User: What surface does this minibinder cover on its target, a response regulator transcription factor from Novosphingobium?

Target: MKLLLLDDDPEITDYAARLLRADGHHVDVASLGCDALFLGKCTSYDAMIFDRQLPDGDGIDILRELRRVGVRTPAMILSSLGGHEDRAEAFAAGVKDYLLKPFTGSEFLARVQSLALSRSPFAVDAPLMVAGLEIDCRAGEVRRFGLSIALSRQEYRILEYLAKHAGQVVTKSMILERIFGIYFAPGSNVVESYVRRLRAKIEVDMRNPVIRSIRNIGYSIEALP

Starting binder: NKSEREKRKEMEERELLEYFREMMQEFDKLRKEFPDEESQKQIQKAMEEFIDDYEEEMEEINQ

Computed backbone of the complex, before any changes:
Amino acid sequence: MKLLLLDDDPEITDYAARLLRADGHHVDVASLGCDALFLGKCTSYDAMIFDRQLPDGDGIDILRELRRVGVRTPAMILSSLGGHEDRAEAFAAGVKDYLLKPFTGSEFLARVQSLALSRSPFAVDAPLMVAGLEIDCRAGEVRRFGLSIALSRQEYRILEYLAKHAGQVVTKSMILERIFGIYFAPGSNVVESYVRRLRAKIEVDMRNPVIRSIRNIGYSIEALP
Amino acid sequence: NKSEREKRKEMEERELLEYFREMMQEFDKLRKEFPDEESQKQIQKAMEEFIDDYEEEMEEINQ
């Protein structure tokens, strides 16, 4: 992917750019909002990663200006500011994700991958076909090998989210935020318990796994049908 | 003697009840770990959604 990273802290940009480049991305780094504004207008990026506090202003205002001139590139915020109002302001400005500093490399990479997937609502009415599952997003129905599977509302939402990210890692924090509206990193096993229940319903004989656990990070579903 | 259908329902109810107890313990851990008002609101909403799902699943088992 081609990415725009806007942050004036060289420790953050050196670390984040190394992670992204090691993951196979092309990364342009800007330390000023005005430079990010110019690059965002003139270059077609797959995603943008903006800090809020910049020497020449607020990254949210840069995003607003980009949106005003028709740049639709999905964006996320990296920020030290974790208050509810800070998050609400960012999402009102049209960001797709909000990640607090400090962050782990695995969390950062997973969220950047998820961000790029949100670039277009190619909302296809066709069912999602992944790992032997057929997921009818319109009806909220799940079948495996032609057999209907009854899931609770939250179990269905977790499965759909994993399936839309097939081949990608979905972290525990991403599930907590997207499915449960919980924006802190708990020590409890709420997500693990949901996934265990979900597996019990969709992985009948355990010889045909669907959901792969990635120790201390999250979960994935393979992209193959 | 109970029918195979009744035995299956009873097993499903026991499994669902054990799952409910496990999940309520996990939510309780969250409430203790994050005592601030904003976190408590988020946890409460998630817990209420879980309880609603549990009640719906229990009703489906007993149909």
């Amino acid at each position: 992917m081609k990415l725009l990273l806007l942050d004036d802290d060289p420790e953050i940009t050196d670390y984040a750019a190394r992670l992204l480049r090691a993951d196979g991305h092309h990364v342009d780094v800007a330390s000023l909002g005005c430079d990010a504004l110019f690059l965002g207008k003139c270059t077609s990026y797959d995603a943008m990663i903006f800090d809020r506090q910049l020497p020449d202003g607020d990254g949210i205002d840069i995003l607003r200006e980009l949106r005003r001139v028709g740049v639709r590139t999905p964006a996320m915020i990296l920020s030290s500011l974790g208050g509810h109002e800070d998050r609400a302001e960012a999402f009102a400005a049209g960001v797709k994700d909000y990640l607090l500093k400090p962050f782990t490399g695995s969390e950062f990479l997973a969220r950047v991958q998820s961000l790029a997937l949100s670039r277009s609502p190619f909302a296809v009415d066709a069912p999602l076909m992944v790992a032997g599952l057929e997921i009818d997003c319109r009806a909220g129905e799940v079948r495996r090998f032609g057999l209907s599977i009854a899931l609770s509302r939250q179990e269905y939402r977790i499965l759909e989210y994993l399936a839309k990210h097939a081949g990608q890692v979905v972290t525990k924090s991403m599930i907590l935020e997207r499915i449960f509206g919980i924006y802190f990193a708990p020590g409890s096993n709420v997500v693990e318990s949901y996934v265990r229940r979900l597996r019990a319903k969709i992985e009948v004989d355990m010889r045909n796994p669907v959901i792969r656990s990635i120790r201390n990070i999250g979960y994935s579903i393979e992209a193959l049908p | 003697n109970k029918s195979e259908r009744e035995k299956r329902k009873e097993m499903e109810e026991r499994e669902l009840l054990e799952y409910f107890r496990e999940m309520m313990q996990e939510f309780d851990k969250l409430r203790k770990e994050f005592p601030d008002e904003e976190s408590q609101k988020q946890i409460q909403k998630a817990m209420e959604e879980f309880i609603d799902d549990y009640e719906e699943e229990m009703e489906e088992i007993n149909q």

Reply: The binder's two helices cover a largely nonpolar patch that includes target F180, V190 and Y194 and a loop carrying I182, F184 and P186. Beside it lies a mostly basic area with target R153, R196, R197 and K201. All structures and binding changes described here are computed, not measured.

User: Binder E57 forms salt bridges with target R197 and K201, close to the like-charged E155. What does E57->W do?

Reply: This candidate is predicted to bind much more weakly than its parent, the starting design. Its placement is too uncertain to describe contacts, but a bulky, uncharged ring probably suits this charged site poorly.

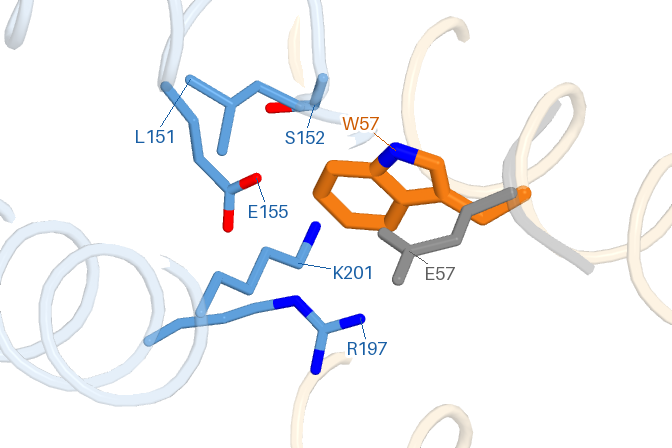
E57->W with target E155, R197 and K201; the old side chain is gray, the new one orange and target residues blue. Here and below, any dashes link polar atoms that lie close in one sampled model; the discussion ignores those that don't recur across predictions.

User: And E57->D, at the same salt bridges?

Reply: It is inferior by the score. Aspartate still pairs with target R197 and K201, but some contacts along the binder's first helix disappear while the second gains others. The shorter side chain may shift how the binder sits.

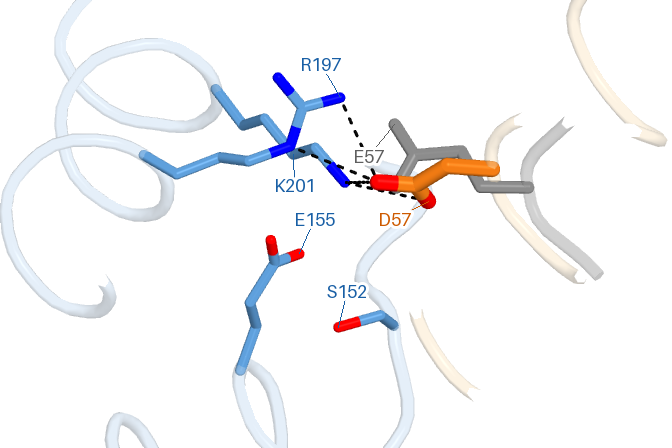
E57->D with target E155, R197 and K201.

User: Binder E22 hydrogen-bonds to target S193 and forms a salt bridge with R196. How does E22->W fare?

Reply: The mutation is predicted to be deleterious. Tryptophan keeps the hydrogen bond and loses the salt bridge. Farther away, binder E26 and E49 gain polar contacts, while F34 and Q42 lose some of their hold on the target loop, suggesting that the large ring displaces the binder.

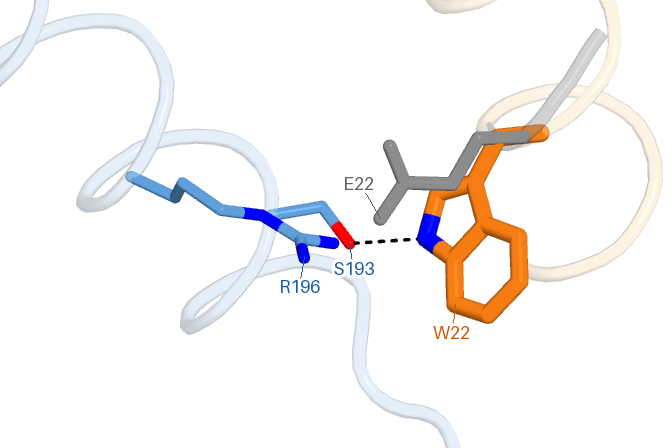
E22->W with target S193 and R196.

User: F34, in the binder's loop, rests against target F184, A185 and P186. What about F34->Y?

Reply: The candidate is predicted to bind more tightly and becomes the parent. Tyrosine preserves those contacts and adds a hydrogen bond to the backbone of target A185. That bond plausibly outweighs the packing lost between binder L30 and target V190, and between binder E33 and target P186.

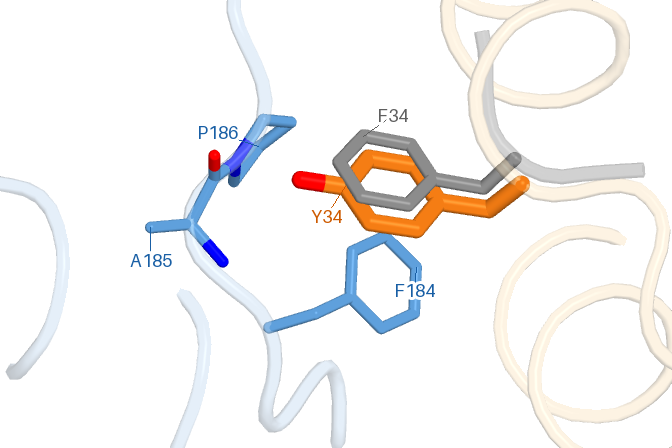
F34->Y with target F184, A185 and P186.

User: K29, in the binder's first helix, has no lasting contact with the target. Does K29->Q matter?

Reply: It is predicted to be neutral and is not kept. Glutamine finds no steady partner either, which probably explains the indifference.

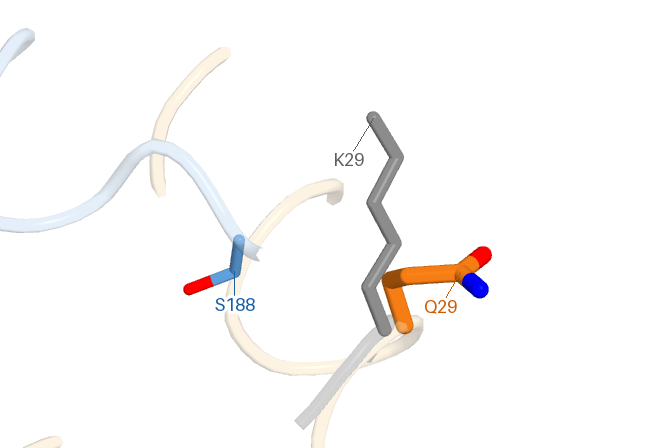
K29->Q with target S188.

User: Binder E33, near the end of that helix, only grazes target G187 in this parent. What happens with E33->I?

Reply: Binding is predicted to be weaker. Isoleucine settles against target G187, but binder L30 loses contact with target P186. A side chain branched so near the backbone may disturb the end of the helix.

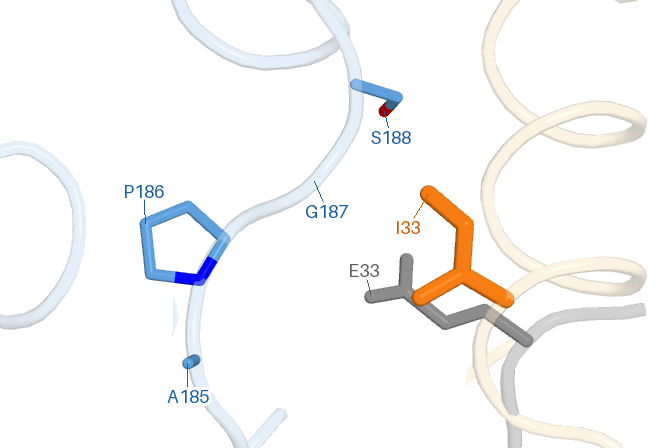
E33->I with target P186, G187 and S188.

User: In the second helix, binder E49 hydrogen-bonds to target Q154. What comes of E49->H?

Reply: It is level with the parent by the score, so glutamate stays. Histidine leans on target Q154 without the hydrogen bond, which suggests that bond contributes little.

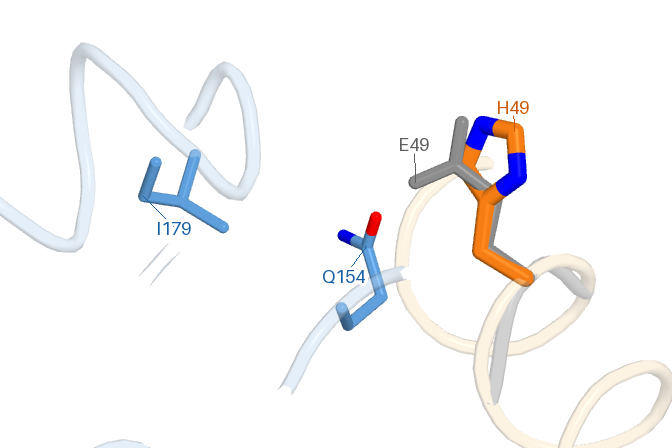
E49->H with target Q154 and I179.

User: Binder D52 just brushes target R153. And D52->A?

Reply: The mutation is predicted to be neutral, and the parent stands. Alanine makes no persistent target contact, so the aspartate's marginal one seems dispensable.

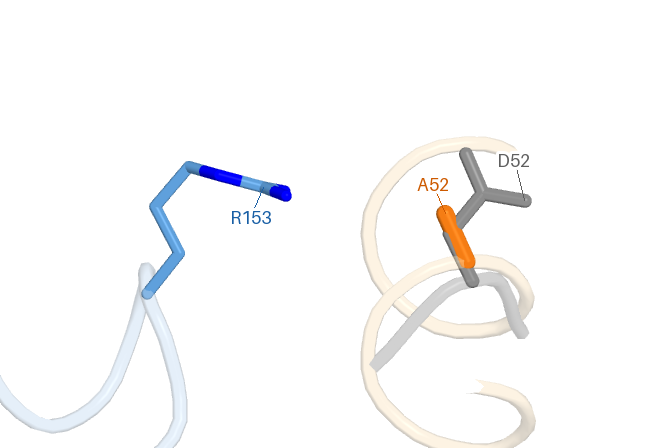
D52->A with target R153.

User: Y19, in the binder's first helix, lies against target S193 and R197. How does Y19->Q compare?

Reply: It is far inferior by the score. Glutamine touches and hydrogen-bonds to target R197, but no longer reaches S193, which also loses its bond to binder E22. The new hydrogen bond apparently cannot replace a broad aromatic face lying against the target helix.

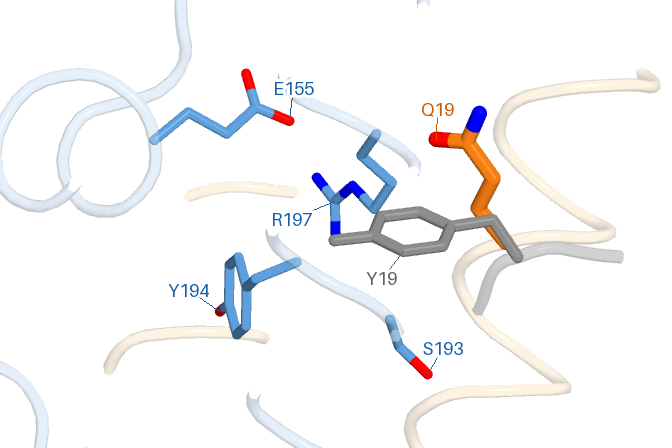
Y19->Q with target S193, Y194 and R197.

User: A turn earlier, binder L16 makes only glancing contact with target R197. What does L16->R do?

Reply: It is predicted to be strongly deleterious. Arginine likewise only skims target R197, while binder L30 and Y34 lose target P186, and binder E56 loses its salt bridge to target R153. Placing a positive charge beside a basic surface may unsettle the whole interface.

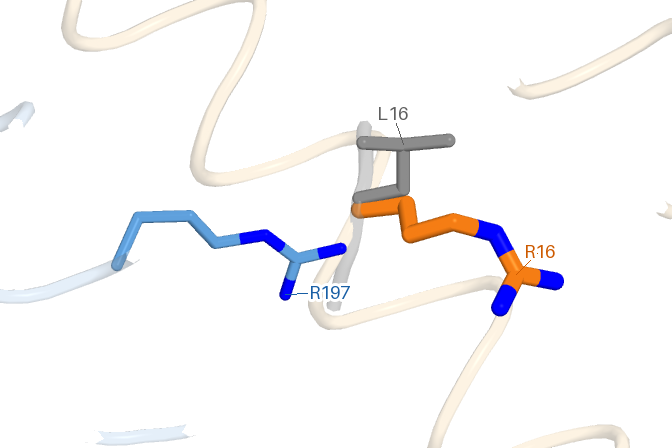
L16->R with target R197.

User: Back at binder E22, with its bonds to target S193 and R196, what about E22->P?

Reply: The candidate is predicted to bind about as tightly as the parent, which is retained. Proline makes neither bond, and binder Y34 loses its hydrogen bond to target A185. The contacts do not explain why these losses, or a proline within a helix, are tolerated. The result does suggest that tryptophan's problem here is bulk more than the missing salt bridge.

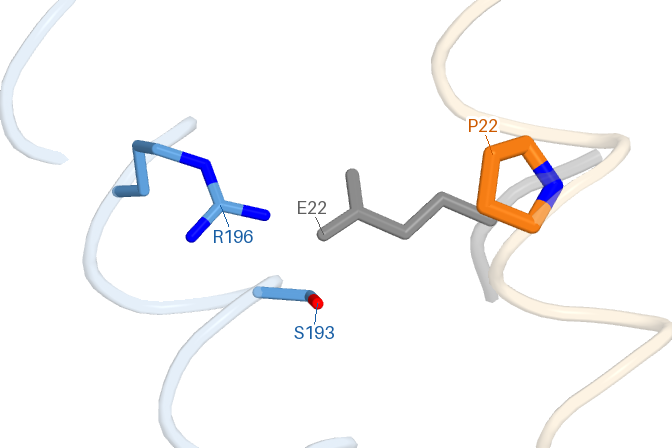
E22->P with target S193 and R196.

User: What if binder L16, at the fringe of target R197, undergoes L16->E?

Reply: That candidate is predicted to bind more weakly. Glutamate forms a salt bridge with target R197, but binder E57 loses its own, so the acids may compete. Since either charge does harm at position 16, leucine may also help through its nonpolar character.

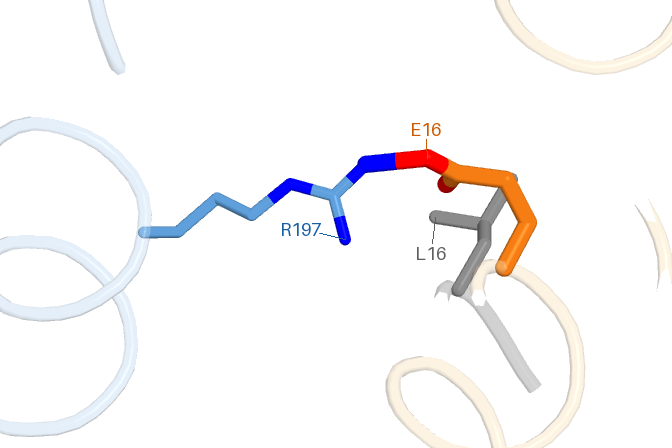
L16->E with target R197.

User: Binder E57 still pairs with target R197 and K201. How does E57->D fare now that the parent carries Y34?

Reply: Again it is predicted to be deleterious. Aspartate holds both partners, but binder D53 and E56 lose their salt bridges to target R153. As before, the shorter reach seems to be paid for elsewhere.

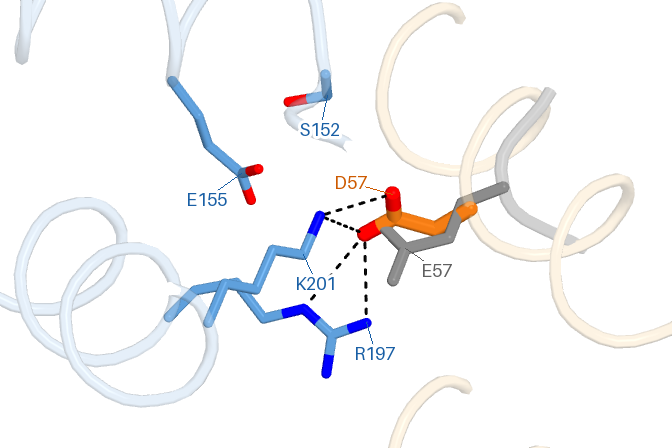
E57->D with target S152, E155, R197 and K201.

User: L30, in the binder's first helix, sits against target P186 and S188. What follows from L30->M?

Reply: The candidate is superior by the score and becomes the parent, carrying Y34 forward. Methionine keeps those neighbors and also reaches target I182, F184 and V190. Binder E33 and Y34 gain packing against target P186 and A185, respectively. The long, flexible, unbranched side chain probably fits this nonpolar surface better than leucine does.

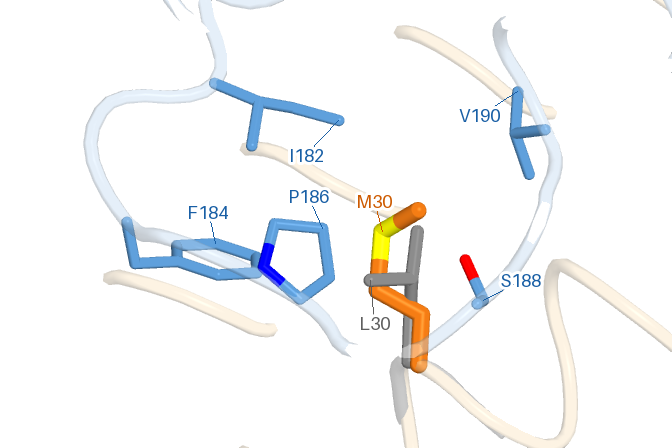
L30->M with target I182, F184, P186, S188 and V190.

User: Binder E49 has its hydrogen bond to target Q154 in this parent too. What about E49->L?

Reply: Predicted binding is about the same, and the mutation is not adopted. Leucine contacts target Q154 and F180, and its backbone hydrogen-bonds to Q154. Together with the histidine result, this points to a tolerant position.

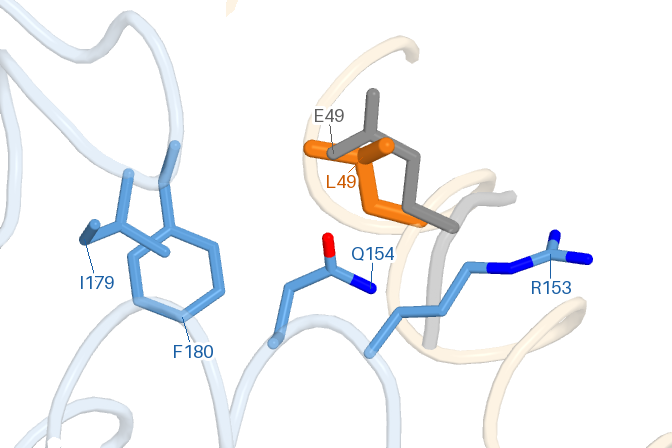
E49->L with target Q154, I179 and F180.

User: E60, near the binder's C-terminus, has no regular target partner. What does E60->R bring?

Reply: It is predicted to be neutral, leaving the parent in place. Arginine makes faint contact with target A150, probably too little to matter.

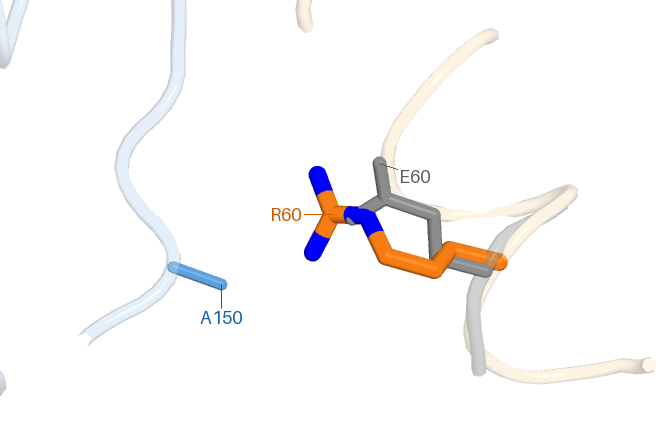
E60->R with target A150.

User: And Y19->F, where the binder's ring meets target S193 and R197?

Reply: By the score it is equivalent, and tyrosine stays. Phenylalanine keeps both contacts and also touches target Y194. Set beside the glutamine result, this suggests that the ring matters and the hydroxyl is optional.

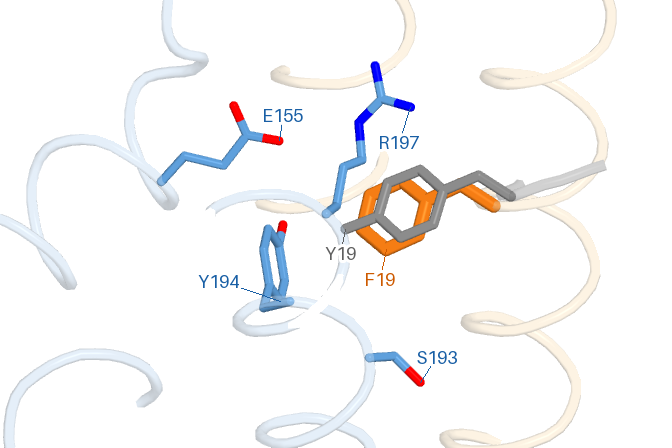
Y19->F with target S193, Y194 and R197.

User: Which design comes out best overall?

Reply: F34->Y + L30->M, which is predicted to bind more tightly than the starting design and has a confidently modelled interface.

Final binder: NKSEREKRKEMEERELLEYFREMMQEFDKMRKEYPDEESQKQIQKAMEEFIDDYEEEMEEINQ

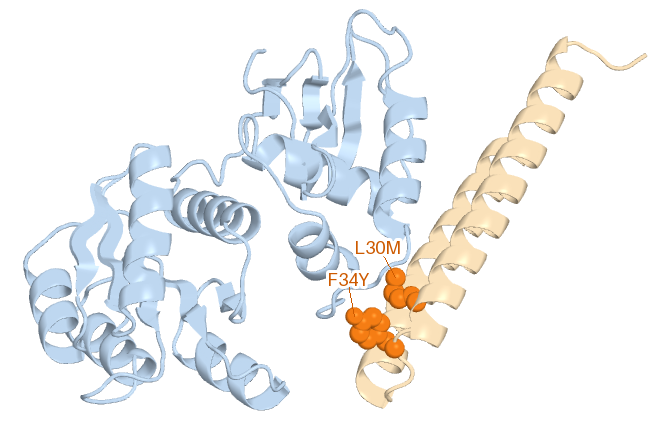
The whole final complex, with the target pale blue, the binder pale orange and the side chains from F34->Y + L30->M as orange spheres.

User: What does this target want from a binder?

Reply: At the target loop, the predictions favor a flexible nonpolar side chain at binder position 30, as in methionine, and a tyrosine at 34 that both packs and bonds to the target backbone. Binder M23, F27, I43, A46 and F50 also cover the nonpolar patch, though no candidate tests them.

On the basic side, they favor an aromatic ring at binder position 19, leucine over a charged residue at 16, and an acid with glutamate's reach at 57, all near target R197. Binder positions 29, 49, 52 and 60 accept the substitutions tried, without gain.

They argue against tryptophan at binder position 22 or 57, aspartate at 57, isoleucine at 33 and glutamine at 19. A new hydrogen bond or salt bridge is best judged by what happens across the whole interface, since it can come at the cost of existing contacts.